Q: One serine stands out on acyl carrier protein, the attachment point for the arm that holds growing acyl chains. The site here is the acidic, partly hydrophobic surface beside it.

The target, from Actinomycetota: MSQVDRNVVVDVVRNQLADILEIDPSSINEGHSFADDLGADSIALIELVDCLEQEFSQTLPDFQFDDDDLVNLRTVADAVDYIVRAHG

The starting nanobody: EVQLVESGGGLVQAGGSLRLSCAASGFTFSDYPIGWYRQAPGKQRVVVASILSSGKTRYPDSVKGRFTISRDNAKNTVYLQMNSLKPEDTAVYYCAKRTLDGGRFSTHWGQGTQVTVSS

In silico complex, binder last:
């Protein structure tokens, strides 16, 4: 069972999201809502989920977001917490 | 209706190459990321390549340097070039897109194409 440092997960999520939105990763914090604070549209959210699955399946080979769980991921912290819980 | 149709699978010797194609229709292809996944017998589907609408690509370490995903937006087609194939690459390969409609995520899968790598 893989363990993961939450701060590492925060950094990866921020960097992936910043790359997709073409903004500075330092402007993103955990409390930000994808839609309301960061202006992410449907495509940006789909791309983020795909990129994070790719990234974190390398540390946990079976890692995937459950499509039903994705509806509850509104903020950066929600995504980070989901990934951390999946890694144990 | 979203449709994804894979082709190009087959039997190949270890060390060989194959190129898979995924013909897409029923959505604005250029707007969406597309992924290639594989499922070996008795295993879950796992991602082996993804390509964003921007053309940026990502690969897991197990295939990095051997597999290349590309897209041709004029033809609504995604490709997977697989080089230096190994017996452990034997699987059914699927292309997929994720959709977010009415706040609900879902994944559209192709029918899959079998790749068999003999030792």
């Amino acid at each position: 069972m893989s363990q993961v440092d939450r701060n590492v997960v925060v950094d990866v999520v921020r960097n992936q999201l910043a790359d997709i939105l073409e903004i500075d990763p330092s402007s993103i914090n955990e409390g930000h809502s994808f839609a309301d604070d960061l202006g992410a549209d449907s495509i940006a959210l789909i791309e983020l989920v795909d990129c994070l699955e790719q990234e974190f399946s390398q540390t946990l080979p079976d890692f995937q977001f459950d499509d039903d769980d994705l509806v509850n991921l509104r903020t950066v912290a929600d995504a980070v917490d989901y990934i951390v819980r999946a890694h144990g | 209706e979203v449709q994804l149709v894979e082709s190009g699978g087959g039997l190949v010797q270890a060390g060989g190459s194959l190129r898979l194609s995924c013909a897409a229709s029923g959505f604005t292809f250029s707007d969406y990321p597309i992924g290639w996944y594989r499922q070996a017998p008795g295993k879950q589907r796992v991602v082996v390549a993804s390509i964003l609408s921007s053309g940026k690509t990502r690969y897991p370490d197990s295939v990095k340097g051997r597999f290349t995903i590309s897209r041709d937006n004029a033809k609504n087609t995604v490709y997977l070039q697989m080089n230096s194939l190994k017996p452990e690459d034997t699987a059914v390969y699927y292309c997929a897109k994720r959709t977010l409609d009415g706040g609900r995520f879902s994944t559209h899968w192709g029918q899959g194409t079998q790749v068999t790598v003999s030792s």

How are changes to this binder judged?

A: Every structure and effect is computed, by comparing predicted interfaces, and none is measured. Each variant is made from and compared with the working design, the best so far. Numbering is sequential along each chain.

Q: The binder's Arg98, in CDR3, rests against target Val49 and forms salt bridges with Asp50, Glu53 and Asp67. Does Arg98Trp make a better binder?

A: No, it is predicted to be far poorer, with no reliable bound arrangement. Tryptophan presumably cannot replace a positive charge among these acids.

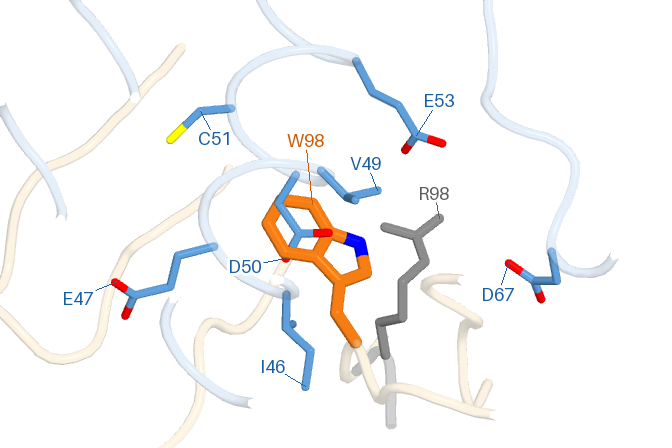
Arg98Trp is overlaid on the earlier pose near target Asp50, Glu53 and Asp67, with the old side chain gray, the new orange and target residues blue. In every panel, a dashed line is a polar contact in that particular model; a bond that most other predictions lack is treated as absent in the text.

Q: Ile34, in CDR1, makes no steady target contact. Does Ile34Leu compromise recognition?

A: No, predicted recognition is essentially unaffected. Leucine also stays off the target.

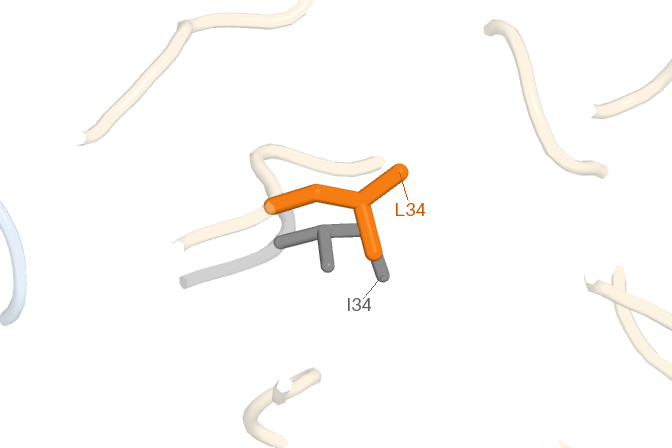
Ile34Leu is shown, with no target residue close enough to draw.

Q: Ser53, in CDR2, hydrogen-bonds to target Glu47 through backbone and side chain. What happens to binding with Ser53Tyr?

A: It is expected to go down, and the binder's placement becomes uncertain. Tyrosine's long ring may fit poorly here.

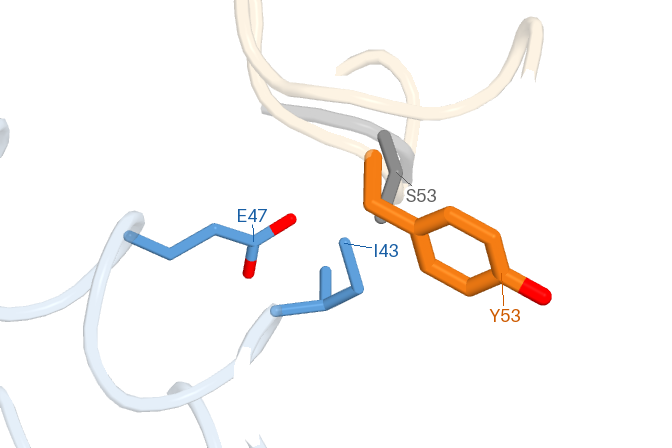
Ser53Tyr is shown near target Ile43 and Glu47.

Q: Phe105, in CDR3, lies against target Leu45, Ile46, Val49, Asp67 and Leu70. What's the verdict on Phe105Asn?

A: Unfavorable: weaker predicted binding, without a dependable pose. A small polar amide probably cannot cover this largely hydrophobic patch.

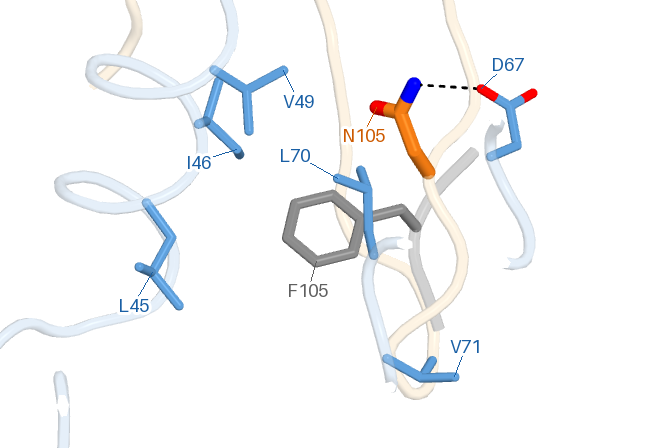
Phe105Asn is shown near target Leu45, Ile46, Val49 and Leu70.

Q: Asp31, in CDR1, grazes target Ile43 and Glu47. Is the Asp31Ser variant a better binder?

A: No, they are predicted to be on par. Serine only brushes Ile43, suggesting a peripheral position.

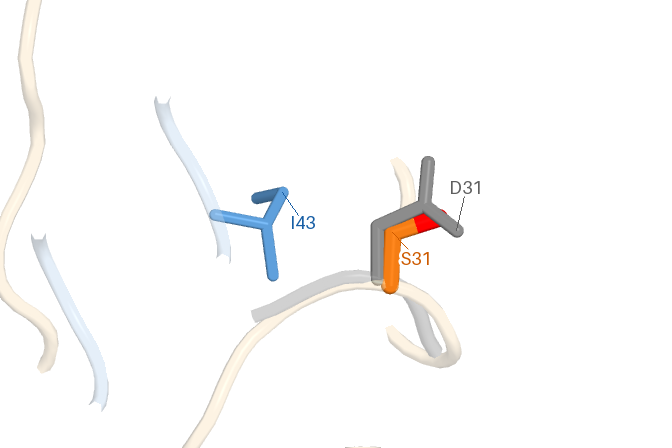
Asp31Ser is shown beside target Ile43.

Q: Lys56, in CDR2, meets target Asp19 in a salt bridge. Does Lys56Ala compromise recognition?

A: No, modelled recognition holds. Alanine loses the contact, so this bridge seems to add little, perhaps because water competes for both charges.

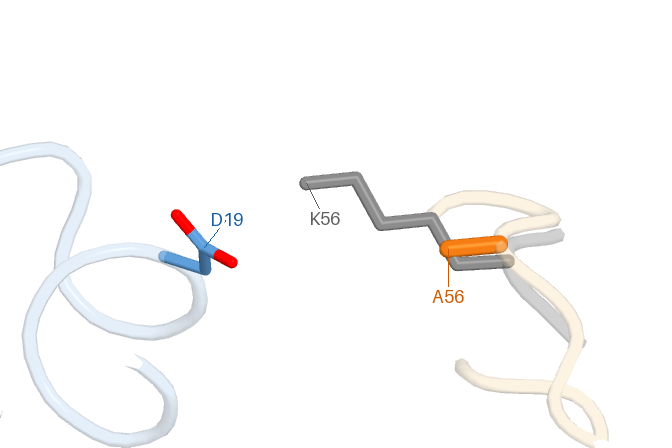
Lys56Ala is shown beside target Asp19.

Q: Tyr59, in CDR2, lightly touches target Gln54 and Gln58. What happens with Tyr59Ser?

A: Predicted binding stays put. Serine just reaches Gln54, and the ring appears dispensable.

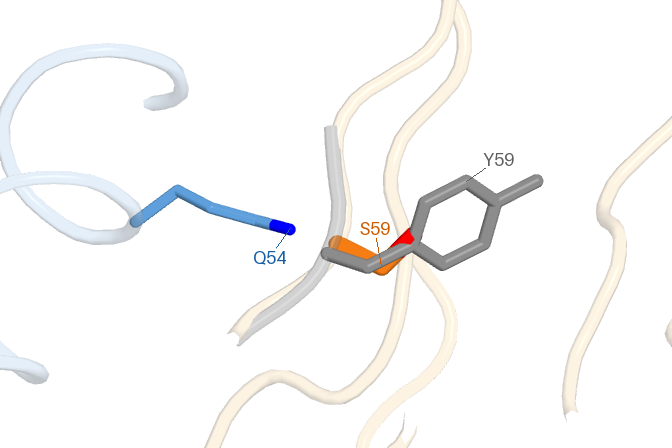
Tyr59Ser is shown beside target Gln54.

Q: Leu52, in CDR2, sits against target Glu47 and Cys51. What's the verdict on Leu52Tyr?

A: Favorable: stronger predicted binding, so this becomes the working design. Tyrosine contacts target Glu47 and Asp50 and hydrogen-bonds to Asp50, as binder Ser50 now does too. Binder Arg98 trades its Asp50 bridge for contact with target Ile46, and binder Arg58 loses its backbone bond to Gln54. The hydroxyls around Asp50 plausibly outweigh those losses.

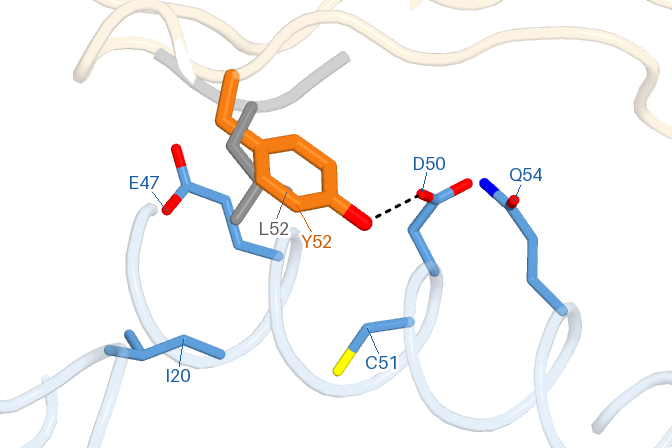
Leu52Tyr is shown near target Glu47, Asp50 and Cys51.

Q: Binder Arg98 now touches target Ile46 and Val49 and bridges to Glu53. Does Arg98His make a better binder?

A: No, a far poorer one is predicted, and no convincing complex emerges. Histidine, shorter and mostly neutral, probably cannot sustain the bridge.

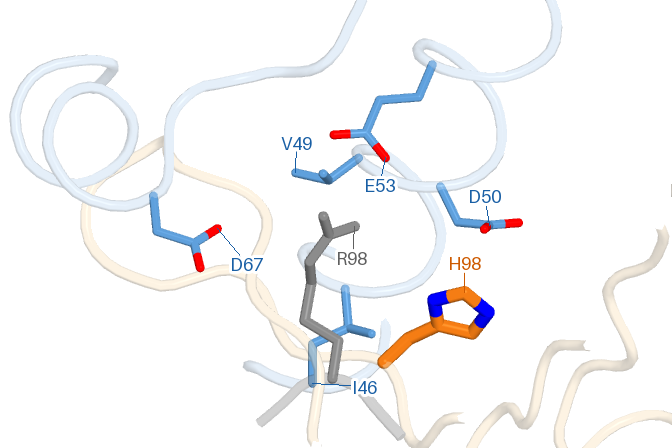
Arg98His is overlaid on the earlier pose near target Ile46, Val49 and Glu53.

Q: Starting from those same arginine contacts, does Arg98Ile compromise recognition?

A: Yes, predicted recognition suffers severely, and the pose is again uncertain. Hydrophobic contact alone seems insufficient, since tryptophan, histidine and isoleucine all lack arginine's far-reaching charge.

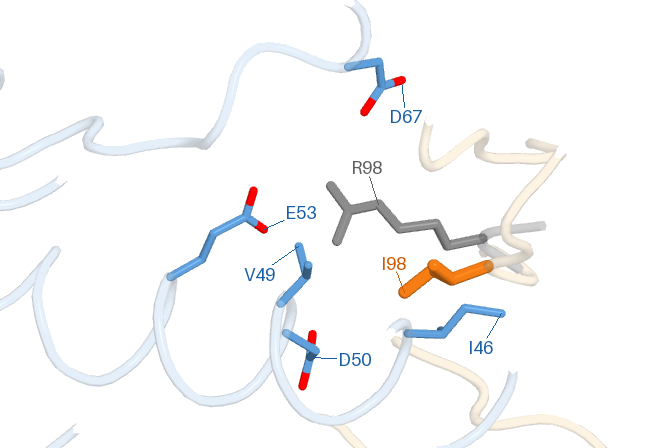
Arg98Ile is overlaid on the earlier pose near target Ile46, Val49 and Glu53.

Q: Binder Tyr59 now grazes only target Gln54. What happens with Tyr59Asp?

A: Binding is expected to stay level. Aspartate gains a backbone hydrogen bond to Gln54 without evident benefit, so tyrosine stays.

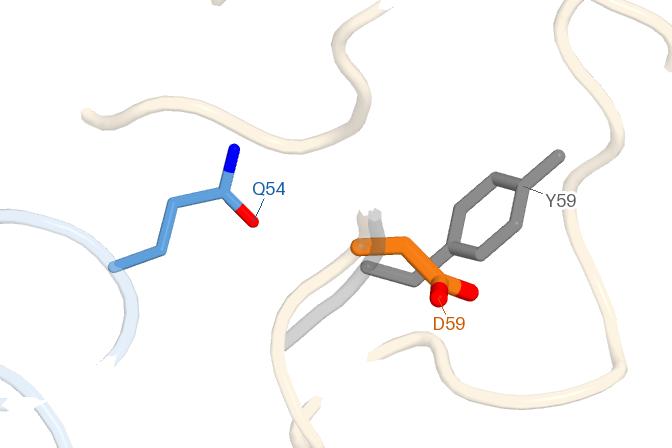
Tyr59Asp is shown beside target Gln54.

Q: Binder Asp31 now skims only target Ile43. What's the verdict on Asp31Leu?

A: Indifferent: no real change in predicted binding. Leucine's contact is just as faint, probably too slight for hydrophobicity to matter.

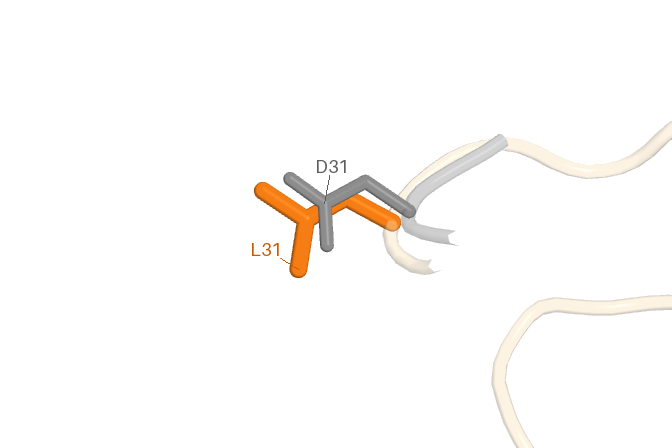
Asp31Leu is shown, with no target residue close enough to draw.

Q: In CDR3, Thr99 brushes target Ile46, while Leu100 lies against Ser42, Leu45 and Ile46. Do Thr99Phe and Leu100Ile together make a better binder?

A: Yes, it is predicted to be better, and both are carried forward. Phe99 still only brushes Ile46, while Ile100 adds target Leu70. Binder Phe105 gains a backbone-to-backbone hydrogen bond with target Asp67, though binder Tyr32, Arg98 and Phe105 each lose some packing. The loop may settle more snugly, but neither change can be credited alone.

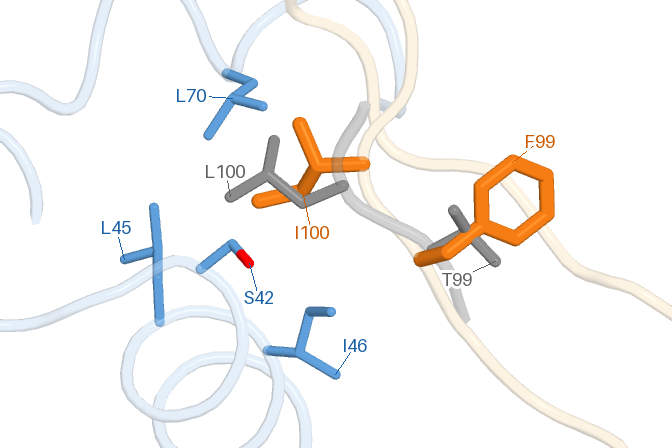
Thr99Phe and Leu100Ile are shown near target Ser42, Leu45, Ile46 and Leu70.

Q: Binder Tyr52 now contacts target Glu47, Asp50 and Cys51, hydrogen-bonding to Asp50 and the Cys51 backbone. Does Tyr52Phe compromise recognition?

A: Yes, computed recognition falls sharply. Phenylalanine keeps the packing but loses the hydrogen bonds, which points to the hydroxyl as tyrosine's main advantage.

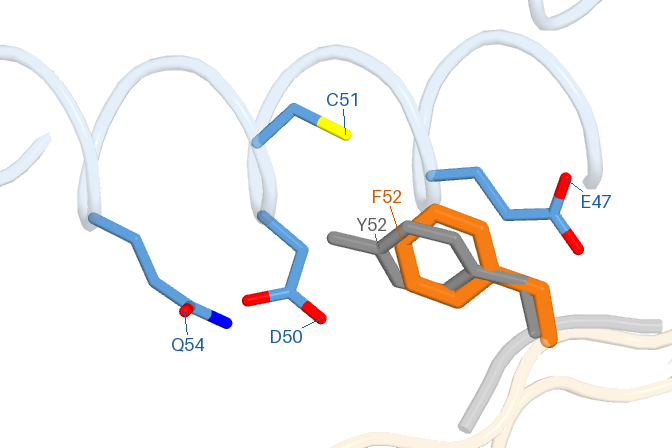
Tyr52Phe is shown near target Glu47, Asp50 and Cys51.

Q: Binder Tyr52 has those same contacts, and Ile100 touches target Ser42, Leu45, Ile46 and Leu70. What happens with Tyr52Arg plus Ile100Arg?

A: Predicted binding goes down. Arg52 bridges to target Asp19 and Glu47, while Arg100 hydrogen-bonds to Ser42 but leaves Leu70. Binder Arg98 regains its Asp50 bridge, yet both hydroxyl bonds to Asp50 vanish, as does Phe105's backbone bond. The new charge pairs apparently cannot compensate, though the two changes' effects cannot be separated.

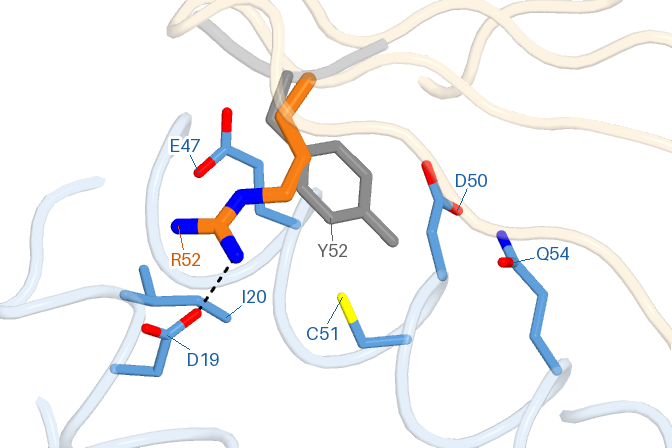
Tyr52Arg is shown near target Asp19, Ile20, Glu47 and Asp50.

Q: Arg104, in CDR3, forms a salt bridge with target Asp68. What's the verdict on Arg104Pro?

A: Unfavorable: much weaker predicted binding, with no trustworthy placement. Proline removes the charge and constrains the backbone beside binder Phe105, and either could be responsible.

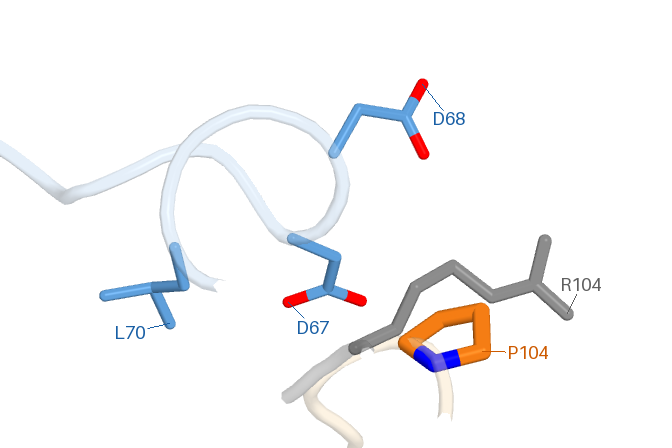
Arg104Pro is shown near target Asp67, Asp68 and Leu70.

Q: Binder Ser53 still hydrogen-bonds to target Glu47. Does Ser53His make a better binder?

A: Yes, the prediction is better, and it joins the working design. Histidine keeps the backbone and side-chain bonds and adds packing against Glu47. Its compact ring may position a donor where tyrosine cannot, although Ser53Tyr belongs to an earlier background.

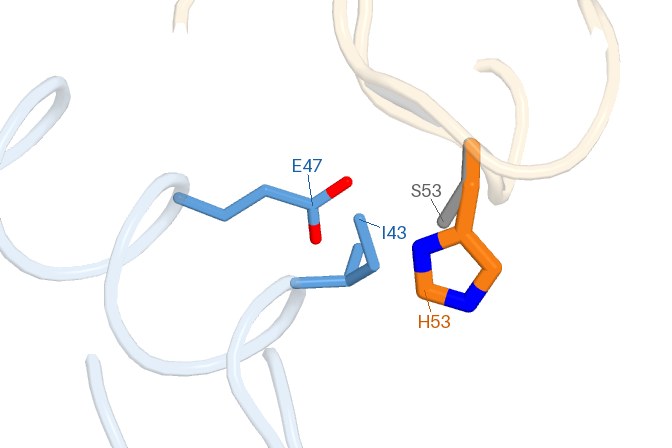
Ser53His is shown near target Ile43 and Glu47.

Q: Ser50, in CDR2, hydrogen-bonds to target Asp50 and Gln54. Does Ser50Glu compromise recognition?

A: Yes, predicted recognition drops greatly. Glutamate presses a negative charge against target Asp50, and binder Tyr52 loses its hold there. Repulsion and crowding probably break the network, even though binder Arg98 recovers its bridge to Asp50.

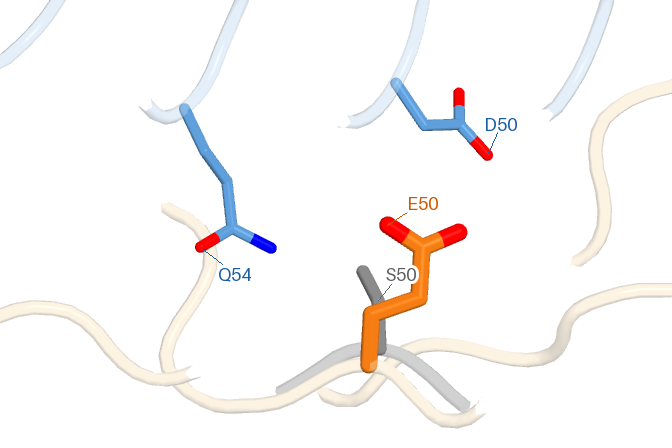
Ser50Glu is shown near target Asp50 and Gln54.

Q: Which design is best overall?

A: The one carrying Leu52Tyr, Ser53His, Thr99Phe and Leu100Ile. It is predicted to bind far better than the start, with a confidently modelled interface.

Its sequence: EVQLVESGGGLVQAGGSLRLSCAASGFTFSDYPIGWYRQAPGKQRVVVASIYHSGKTRYPDSVKGRFTISRDNAKNTVYLQMNSLKPEDTAVYYCAKRFIDGGRFSTHWGQGTQVTVSS

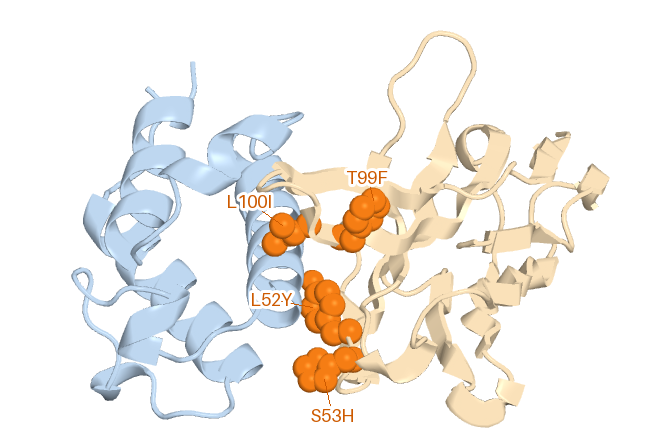
The final complex shows the target in pale blue, the binder in pale orange and the changed side chains as orange spheres.

Q: What does this target want from a binder?

A: In CDR2, the predictions favor well-placed hydrogen-bond donors: small Ser50 and hydroxyl-bearing Tyr52 for target Asp50, and His53 for target Glu47. In CDR3, they favor a long positive side chain, Arg98, facing target Glu53, and probably Arg104 facing Asp68. Hydrophobic Ile100, introduced together with Phe99, joins Phe105 in covering the target's Ile46, Val49 and Leu70.

Binder positions 31, 34, 56 and 59 seem indifferent to the changes tried. The predictions argue against an acid beside target Asp50, removing the hydroxyl at binder position 52, tyrosine at 53, replacing Arg98, proline at 104, and a small polar residue at 105.